# A minibinder at the surface of ribosomal protein bL17

The target was large ribosomal subunit protein bL17 from Prochlorococcus marinus.

Target sequence: MRHQLRIPLLSKPADQRKALLRGLTTQLIREGRVTTTKARAKALRNEAERMISLAKDGSLASRRRAIGYIYDKKLVHSLFEKAKERYGDREGGYTRIVRTVSRKGDNAQMAIIELV

Starting minibinder: GPQYRPMTPEQQLGLAILYTHVAQWAIKNYDPDDASEDSLLKKIIAYSKKDPDFKKAFDDFAKKNGLSPEQKLALFRLLVRLFREDVAANQ

In silico complex, binder last:
């Protein structure tokens, strides 16, 4: 096919923002950390902690919801296998946000978000 | 209008990885006095050629998705627009 991806295909900004947020959540779950602005780290925290809460629950319904958001079945399987051991003693607080250096130019607050 | 297809999950992850490289680059390099869409585009393209990790991530995404040169440029423009939205939201 001549234009397999059709990059302008996400012409609606809301769809582009949703794709980025889902992708960043998947990256955080996969790699354990993401560097971004503080504001985006907070949005990412909400989604990542929702995924980890689903994994602690462990039901078939929770697994289907996690697969519907992350889409990577191997990653979801790994998260669900490890969640109770890793996070079972916690009620929330499955991520932490650590401020890093401010961005040059506009002093934006930057952060690293990490899985605990 | 043109037909639009949503990104696959793999494409969403690839976009996120590329965007985090842009966000990391911007920590040391963002200049609000020279931040037009075209100026950021040139700077981010130049950075993708200089930084091995960003180059690899971009090349992997482009190869997996069969991107033409036109589509590669469109991907850089998408990254610039998402970054500029982040800058605007920080205000």
């Amino acid at each position: 096919m001549r234009h397999q991806l059709r990059i302008p295909l996400l012409s609606k900004p809301a769809d582009q923002r949703k794709a980025l947020l889902r992708g960043l959540t998947t990256q955080l779950i996969r790699e354990g950390r993401v560097t971004t602005t503080k504001a985006r780290a907070k949005a990412l925290r909400n989604e990542a902690e929702r995924m980890i809460s689903l994994a602690k629950d462990g039901s078939l319904a929770s697994r289907r919801r996690a697969i519907g958001y992350i889409y990577d079945k191997k990653l979801v399987h790994s998260l669900f296998e490890k969640a109770k051991e890793r996070y079972g003693d916690r009620e929330g607080g499955y991520t932490r946000i650590v401020r890093t250096v401010s961005r040059k130019g506009d002093n934006a607050q930057m952060a690293i978000i990490e899985l605990v | 209008g043109p037909q639009y297809r949503p990104m696959t999950p793999e494409q969403q992850l690839g976009l996120a990885i590329l965007y985090t490289h842009v966000a990391q680059w911007a920590i040391k390099n963002y200049d609000p006095d020279d931040a037009s869409e075209d100026s950021l585009l040139k700077k981010i393209i130049a950075y993708s050629k200089k930084d091995p990790d960003f180059k690899k991530a971009f090349d992997d995404f482009a190869k997996k998705n069969g991107l033409s040169p036109e589509q590669k440029l469109a991907l850089f423009r998408l990254l610039v627009r998402l970054f500029r939205e982040d800058v605007a939201a920080n205000q």

Every structure and binding outcome described here was predicted by computation rather than measured.

## The first helix and the N-terminal loop

The first variant combined the binder mutations A16T, T20A and V87D. In the first helix, A16 lay against target G23 and L24, and T20 hydrogen-bonded to target Q27. V87, in the fourth helix, grazed target R103 and D106.

When these mutations were introduced, predicted binding became far looser, and the starting design remained the running best. No reliable pose emerged. Branched threonine may have crowded the close fit of alanine against a glycine, but the three effects could not be separated.

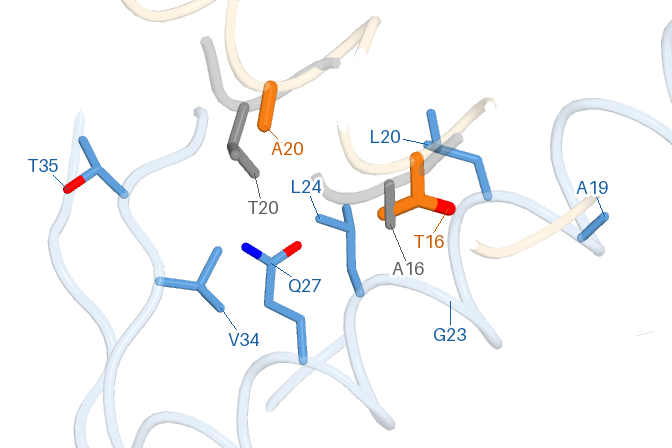
A16T and T20A near target G23, L24 and Q27, with old side chains gray, new ones orange and target residues blue. Each close-up shows one of several predicted models, with close polar atoms joined by dashes; only those that persist from model to model count as bonds in the text.

The next variant carried Y4M, M7W and F61I. In the binder's N-terminal loop, Y4 rested on target S11 and M7 brushed target A19; F61, in the third helix, had no consistent partner.

In predicted binding, the variant was essentially unchanged, and it was not kept. M4 spread across target P8 through S11, while W7 met target I7, P8 and L10 and hydrogen-bonded to the P8 backbone. I61 stayed unengaged. Losses elsewhere, including the bond from T20 to target Q27, may have offset the added contact.

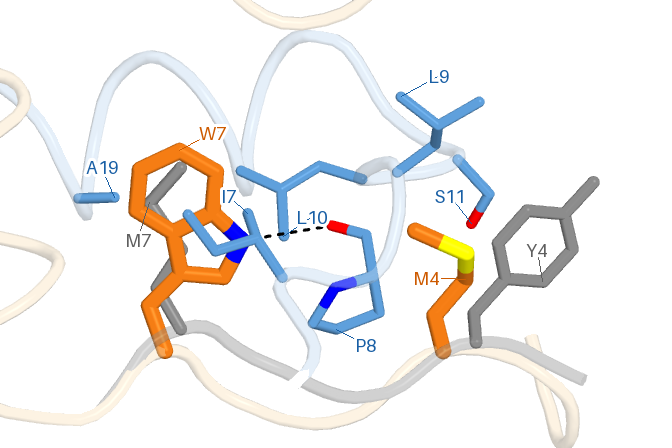
Y4M and M7W beside target I7 through S11 and A19.

R5S, M7L and Q12E followed. Loop residues R5 and M7 had only skimmed the target, at L9 and L10 and at A19 respectively, while Q12 in the first helix leaned on target A19 and R22.

Relative to the running best, the trio seemed to leave modelled complex formation unaffected and was set aside. S5 reached target P8, L7 met target I7 and P8, and E12 added a salt bridge to target R22. Surface ion pairs often repay little more than the cost of shedding water, which may have applied here.

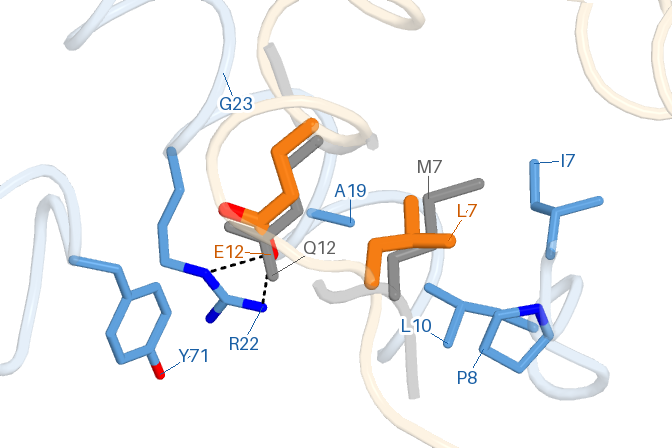
Q12E and M7L with target I7, P8, A19 and R22.

## The helices and their adjoining loops

N90D altered a fourth-helix asparagine that sat against target A108. With this mutation in place, predicted binding held steady, and the variant was not adopted. D90 lay against target T37 instead, apparently trading one modest contact for another without forming a salt bridge.

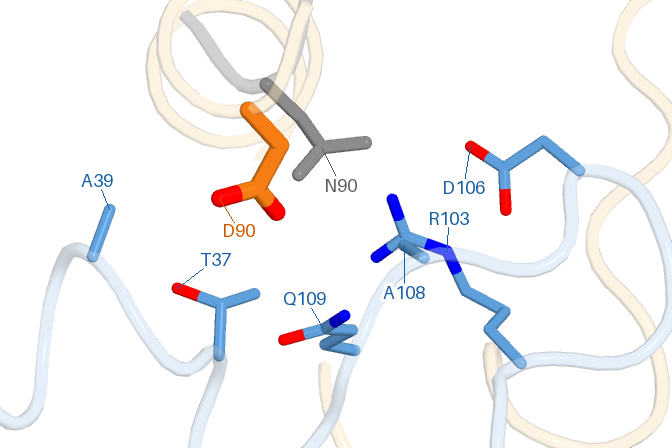
N90D among target T37, A39, R103 and A108.

A26D put a charge on a first-helix position in light contact with target R103 and K104. The variant was impaired in computed binding and was dropped. D26 touched target M110 but lay near the negative target D106, and the pose shifted, breaking the backbone hydrogen bond between binder I27 and target K104. Repulsion between the carboxylates was a plausible cause.

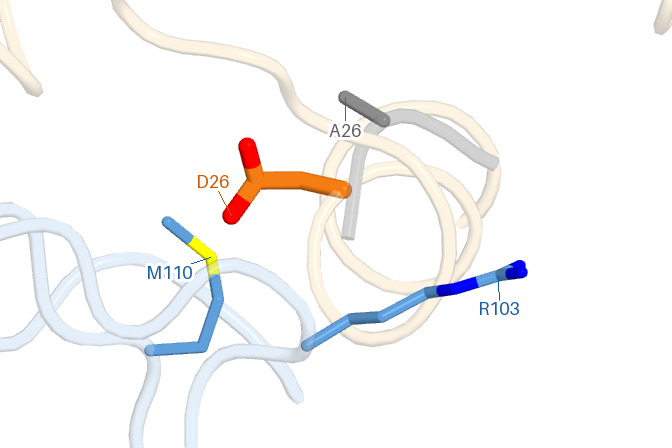
A26D beside target R103 and M110.

G66Q added a side chain in the loop before the fourth helix, where glycine had no lasting target contact. Compared with the running best, it appeared to make no difference to predicted complex formation and was not retained. Q66 only grazed target L5, probably too lightly to matter.

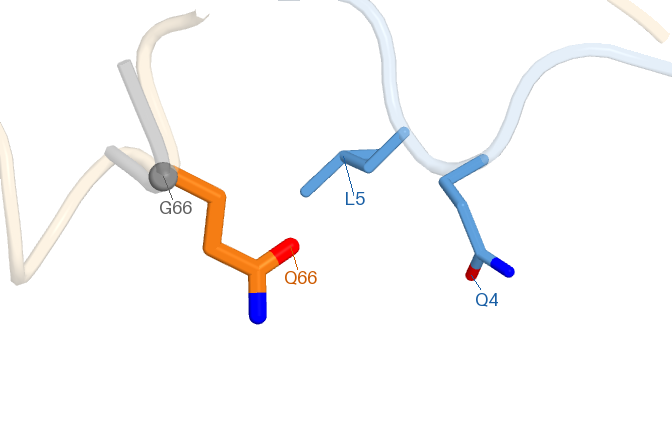
G66Q near target Q4 and L5.

P9V replaced the proline that rested on target Y71 early in the first helix. Introducing it gave looser predicted binding, so proline stayed. V9 still met that tyrosine, but the binder moved, and its L13 left target T26. Proline's rigid ring often suits the start of a helix and may have helped position this one.

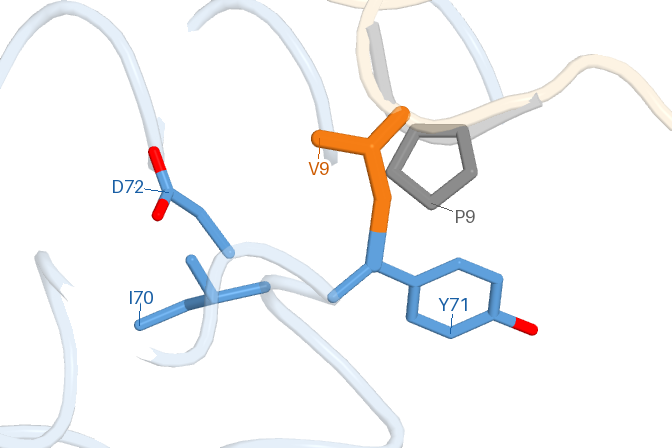
P9V with target I70, Y71 and D72.

Another variant joined P9D, T20A and E70A. P9 had lain on target Y71, T20 had bonded to target Q27, and E70 in the fourth helix had brushed target H3.

Its modelled binding was severely impaired, and it was discarded. In a shifted pose, D9 remained on target Y71, A20 only skimmed target L24, Q27 and T35, and A70 had no stable partner. The missing T20 hydrogen bond was an unlikely sole cause, since neutral variants had also lost it. Removing the proline may have contributed, given the P9V result.

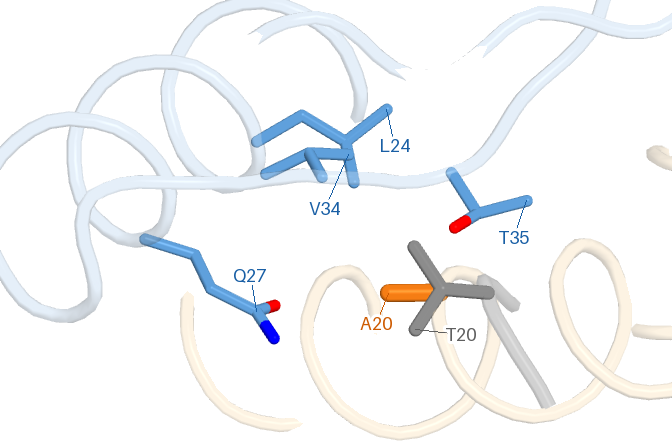
T20A facing target L24, Q27, V34 and T35.

D33K reversed a charge in the loop after the first helix, at a position with no regular target contact. Relative to the running best, it seemed to favor predicted complex formation slightly, and it was carried forward. K33 found no steady partner either, so the contacts did not explain the gain.

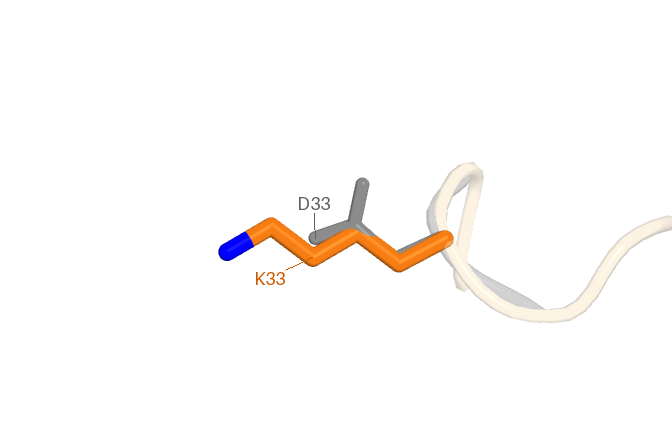
D33K, with no target residue near enough to draw.

On this background came Y4W, P9D and E10S. Y4 lay along target L10 and S11, P9 touched target Y71, and its helical neighbor E10 was unengaged.

Once the three were introduced, expected binding loosened, and none was kept. W4 covered target S11, K12 and D15, D9 stayed by target Y71, and S10 remained free. The pose changed, pulling binder L13 off target T26 and Q27. Although no mutation was isolated here, every variant lacking P9 had shifted and fared worse.

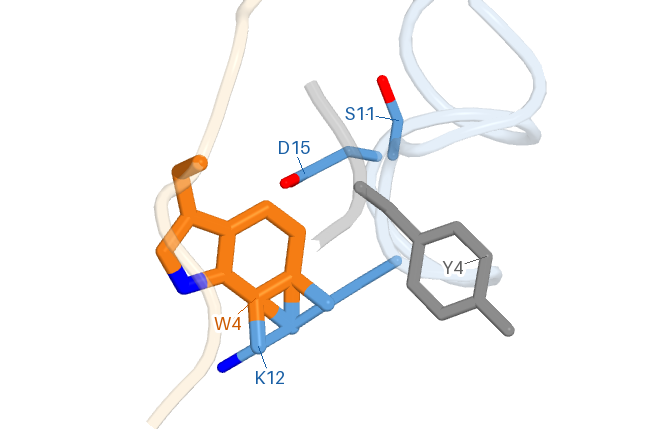
Y4W near target S11, K12 and D15, with the old binder laid onto the new pose.

N90S shortened a side chain that, in the running best, now rested on target T37. For predicted binding, this variant was about the same, and it was passed over. S90 made only glancing contact with target T37, R103 and A108, suggesting that the asparagine's packing had contributed little.

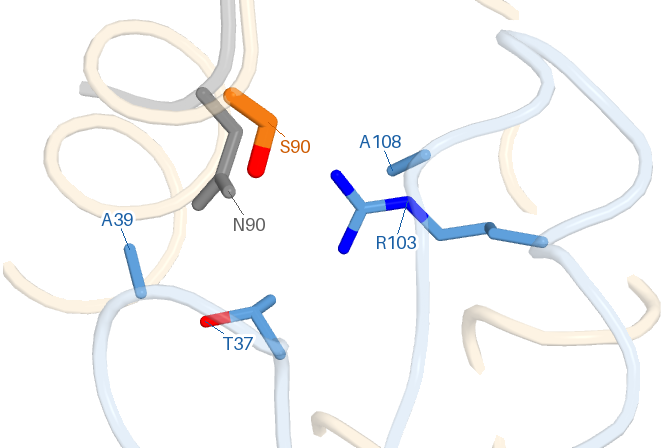
N90S among target T37, A39, R103 and A108.

## Around the target's strands

I27T, D51N and N90D were tried together. Binder I27, late in the first helix, lay on target M110 and shared a backbone hydrogen bond with target K104. Loop residue D51 had no consistent partner, and N90 touched target T37.

Against the running best, the combination seemed to favor modelled complex formation strongly, and all three were carried forward. T27 gave up the backbone bond and nestled against target T100 and M110, while D90 hydrogen-bonded to the backbone of target A39. Binder A23 gained target T35 and T36, and binder Y19 gained target L24, as binder Y30 and F83 left target R103.

The first helix may thus have settled more snugly along the target's strand. No single mutation could be credited, and N90D alone had been neutral in the starting design.

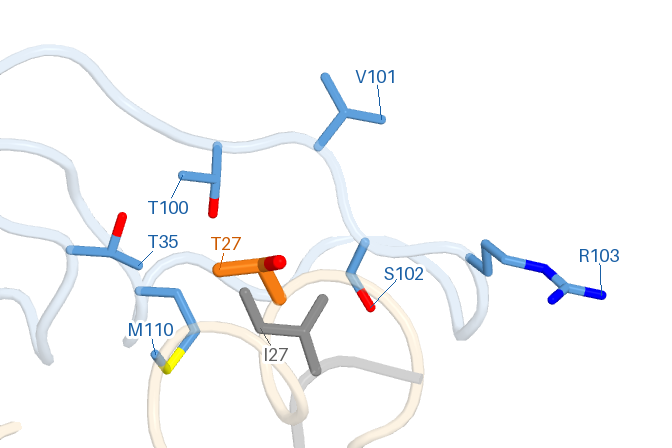
I27T with target T35, T100, R103 and M110.

R5V, T27E and V87I came next. Binder R5 lay against the like-charged target R6, T27 sat on target T100 and M110, and V87 brushed target T37 and Q109.

With these introduced, computed binding stayed level, and the running best stood. V5 met target I7 and formed a backbone hydrogen bond with target L10. E27 lay on target T35 and T100, and I87 pressed more fully on target T37 and Q109. Any benefit from relieving repulsion or improving packing may have been cancelled by the glutamate.

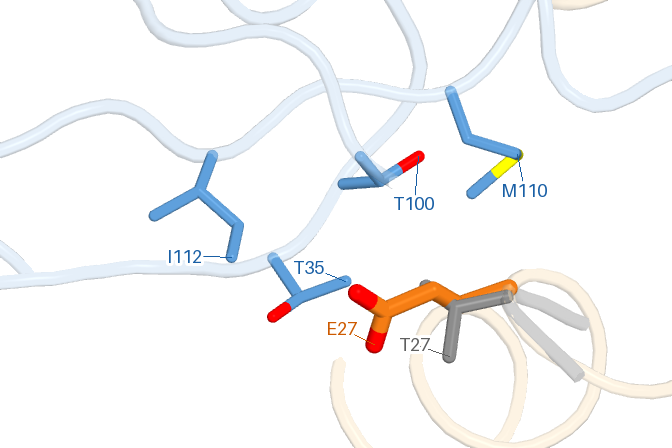
T27E beside target T35, T100, M110 and I112.

T27E was then made alone, again replacing the threonine next to target T100 and M110. This variant was greatly impaired in predicted binding and was rejected. E27 touched target M110 and restored the backbone bond to target K104, but the pose shifted, and binder Y4 lost target L10 and K12.

A long, charged side chain probably suited this site less well than compact threonine. The penalty depended on context, however, since R5V, V87I or both had apparently compensated for it.

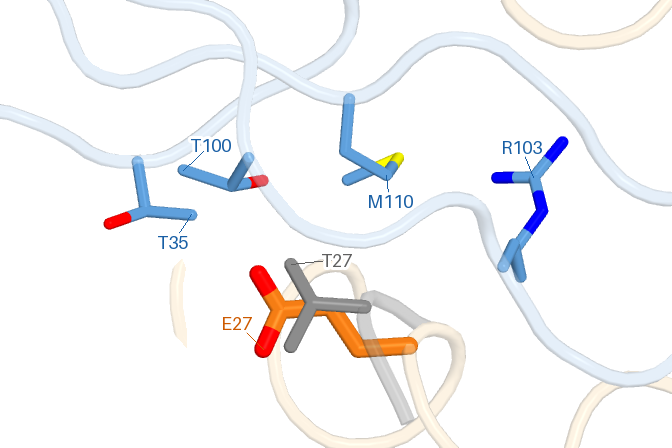
T27E near target T35, T100, R103 and M110.

Q24K changed a first-helix glutamine that leaned on target T35. Relative to the running best, it seemed neither to help nor to hinder predicted complex formation, and it was left out. K24 kept the same partner, perhaps because both side chains offered similar methylene groups for packing.

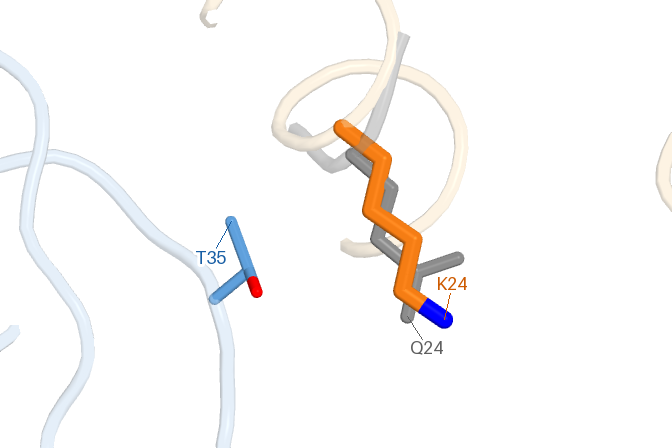
Q24K next to target T35.

## The helical bundle and the N-terminal edge

S48E placed an acid in the second helix, where serine had no persistent target contact. Its introduction brought slightly tighter predicted binding, and the variant became the running best. E48 was likewise unengaged. Binder R5 no longer lay against target R6, nor binder L75 against target L9, but these changes offered no clear explanation.

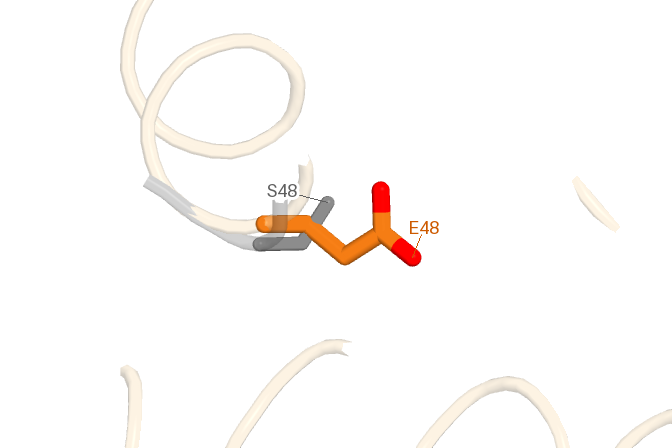
S48E, with no target residue within drawing distance.

Y19L exchanged a first-helix aromatic residue that spanned target L20 and L24. In modelled binding the variant was sharply impaired, so tyrosine was retained. L19 reached only target L20, and the binder's N-terminal loop lost contacts with target S11 and K12. Hydrophobicity alone seemed insufficient: covering both leucines probably required the ring's length and breadth.

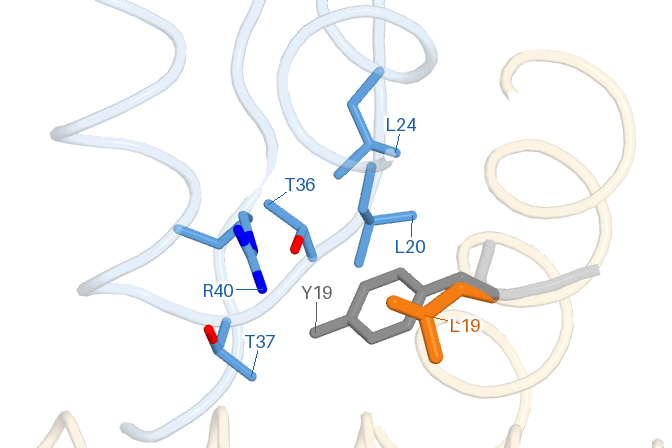
Y19L with target L20, L24, T36, T37 and R40.

Q3E, R5V and A74E were combined. Q3 grazed target L10, R5 touched target Q4 and bonded through its backbone to target S11, and A74 in the fourth helix rested on target L9.

Set against the running best, they appeared to leave computed complex formation as it was, and they were not adopted. E3 skimmed target I7 and L10, V5 met target Q4 and I7, and E74 stayed on target L9. The loop again seemed able to exchange partners at little cost.

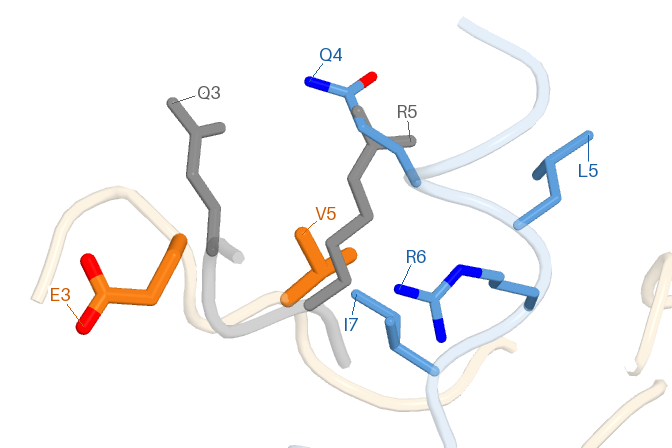
R5V and Q3E alongside target Q4, L5, R6 and I7.

G1E altered the binder's first residue, which had no stable hold on the target. When it was introduced, predicted binding remained steady, and glycine was kept. E1 found no lasting partner, probably because the chain end was mobile.

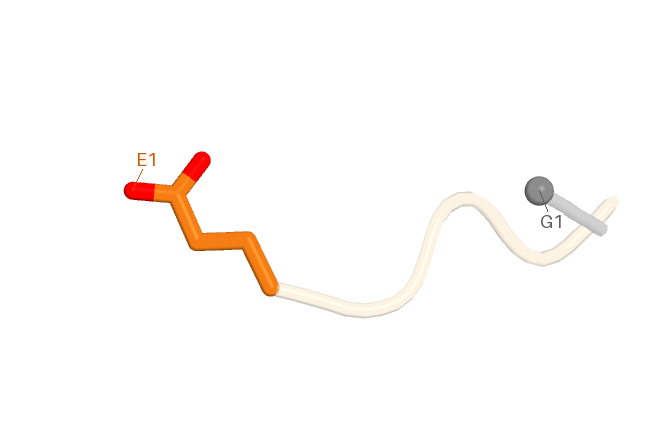
G1E, with the old binder laid onto the new pose and no target residue close enough to draw.

## The whole interface

The best design overall carried I27T, D33K, S48E, D51N and N90D. It was predicted to bind far better than the start, with a confidently modelled interface.

Final sequence: GPQYRPMTPEQQLGLAILYTHVAQWATKNYDPKDASEDSLLKKIIAYEKKNPDFKKAFDDFAKKNGLSPEQKLALFRLLVRLFREDVAADQ

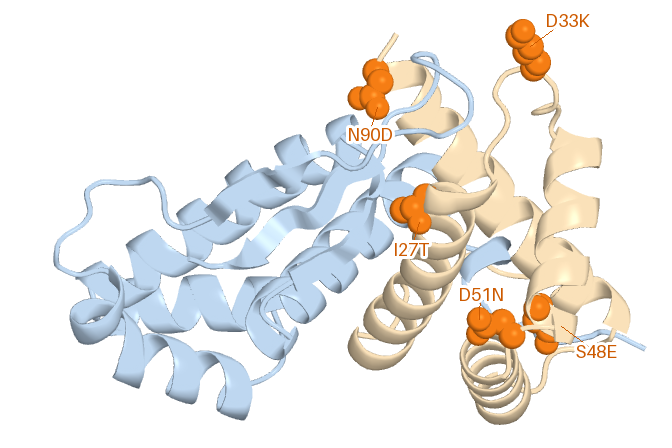
The final complex, with the target pale blue, the binder pale orange and side chains that differ from the start as orange spheres.

The predictions favored a first helix fitted closely to the target's helical face. It offered proline at position 9 against target Y71, a small alanine at 16 over target G23 and L24, and a broad aromatic ring at 19 across target L20 and L24. Single mutations supported P9 and Y19, whereas A16 was changed only in combination. Toward target T35 and M110, the favored design presented small, uncharged residues: A23, A26 and T27.

The fourth helix added hydrophobic contacts, with L78 on target L9, L82 on target L20 and F83 on target M110. It also set acids against basic residues, with D86 salt-bridged to target R40 and D90 beside target K38. Of these positions only 90 was varied, and it accepted several short polar side chains. The N-terminal loop was also fairly tolerant, but extra contacts there brought no evident gain.

The predictions argued against replacing P9, shrinking Y19 to leucine, placing an acid at binder position 26 near target D106, or introducing glutamate at binder position 27 on its own.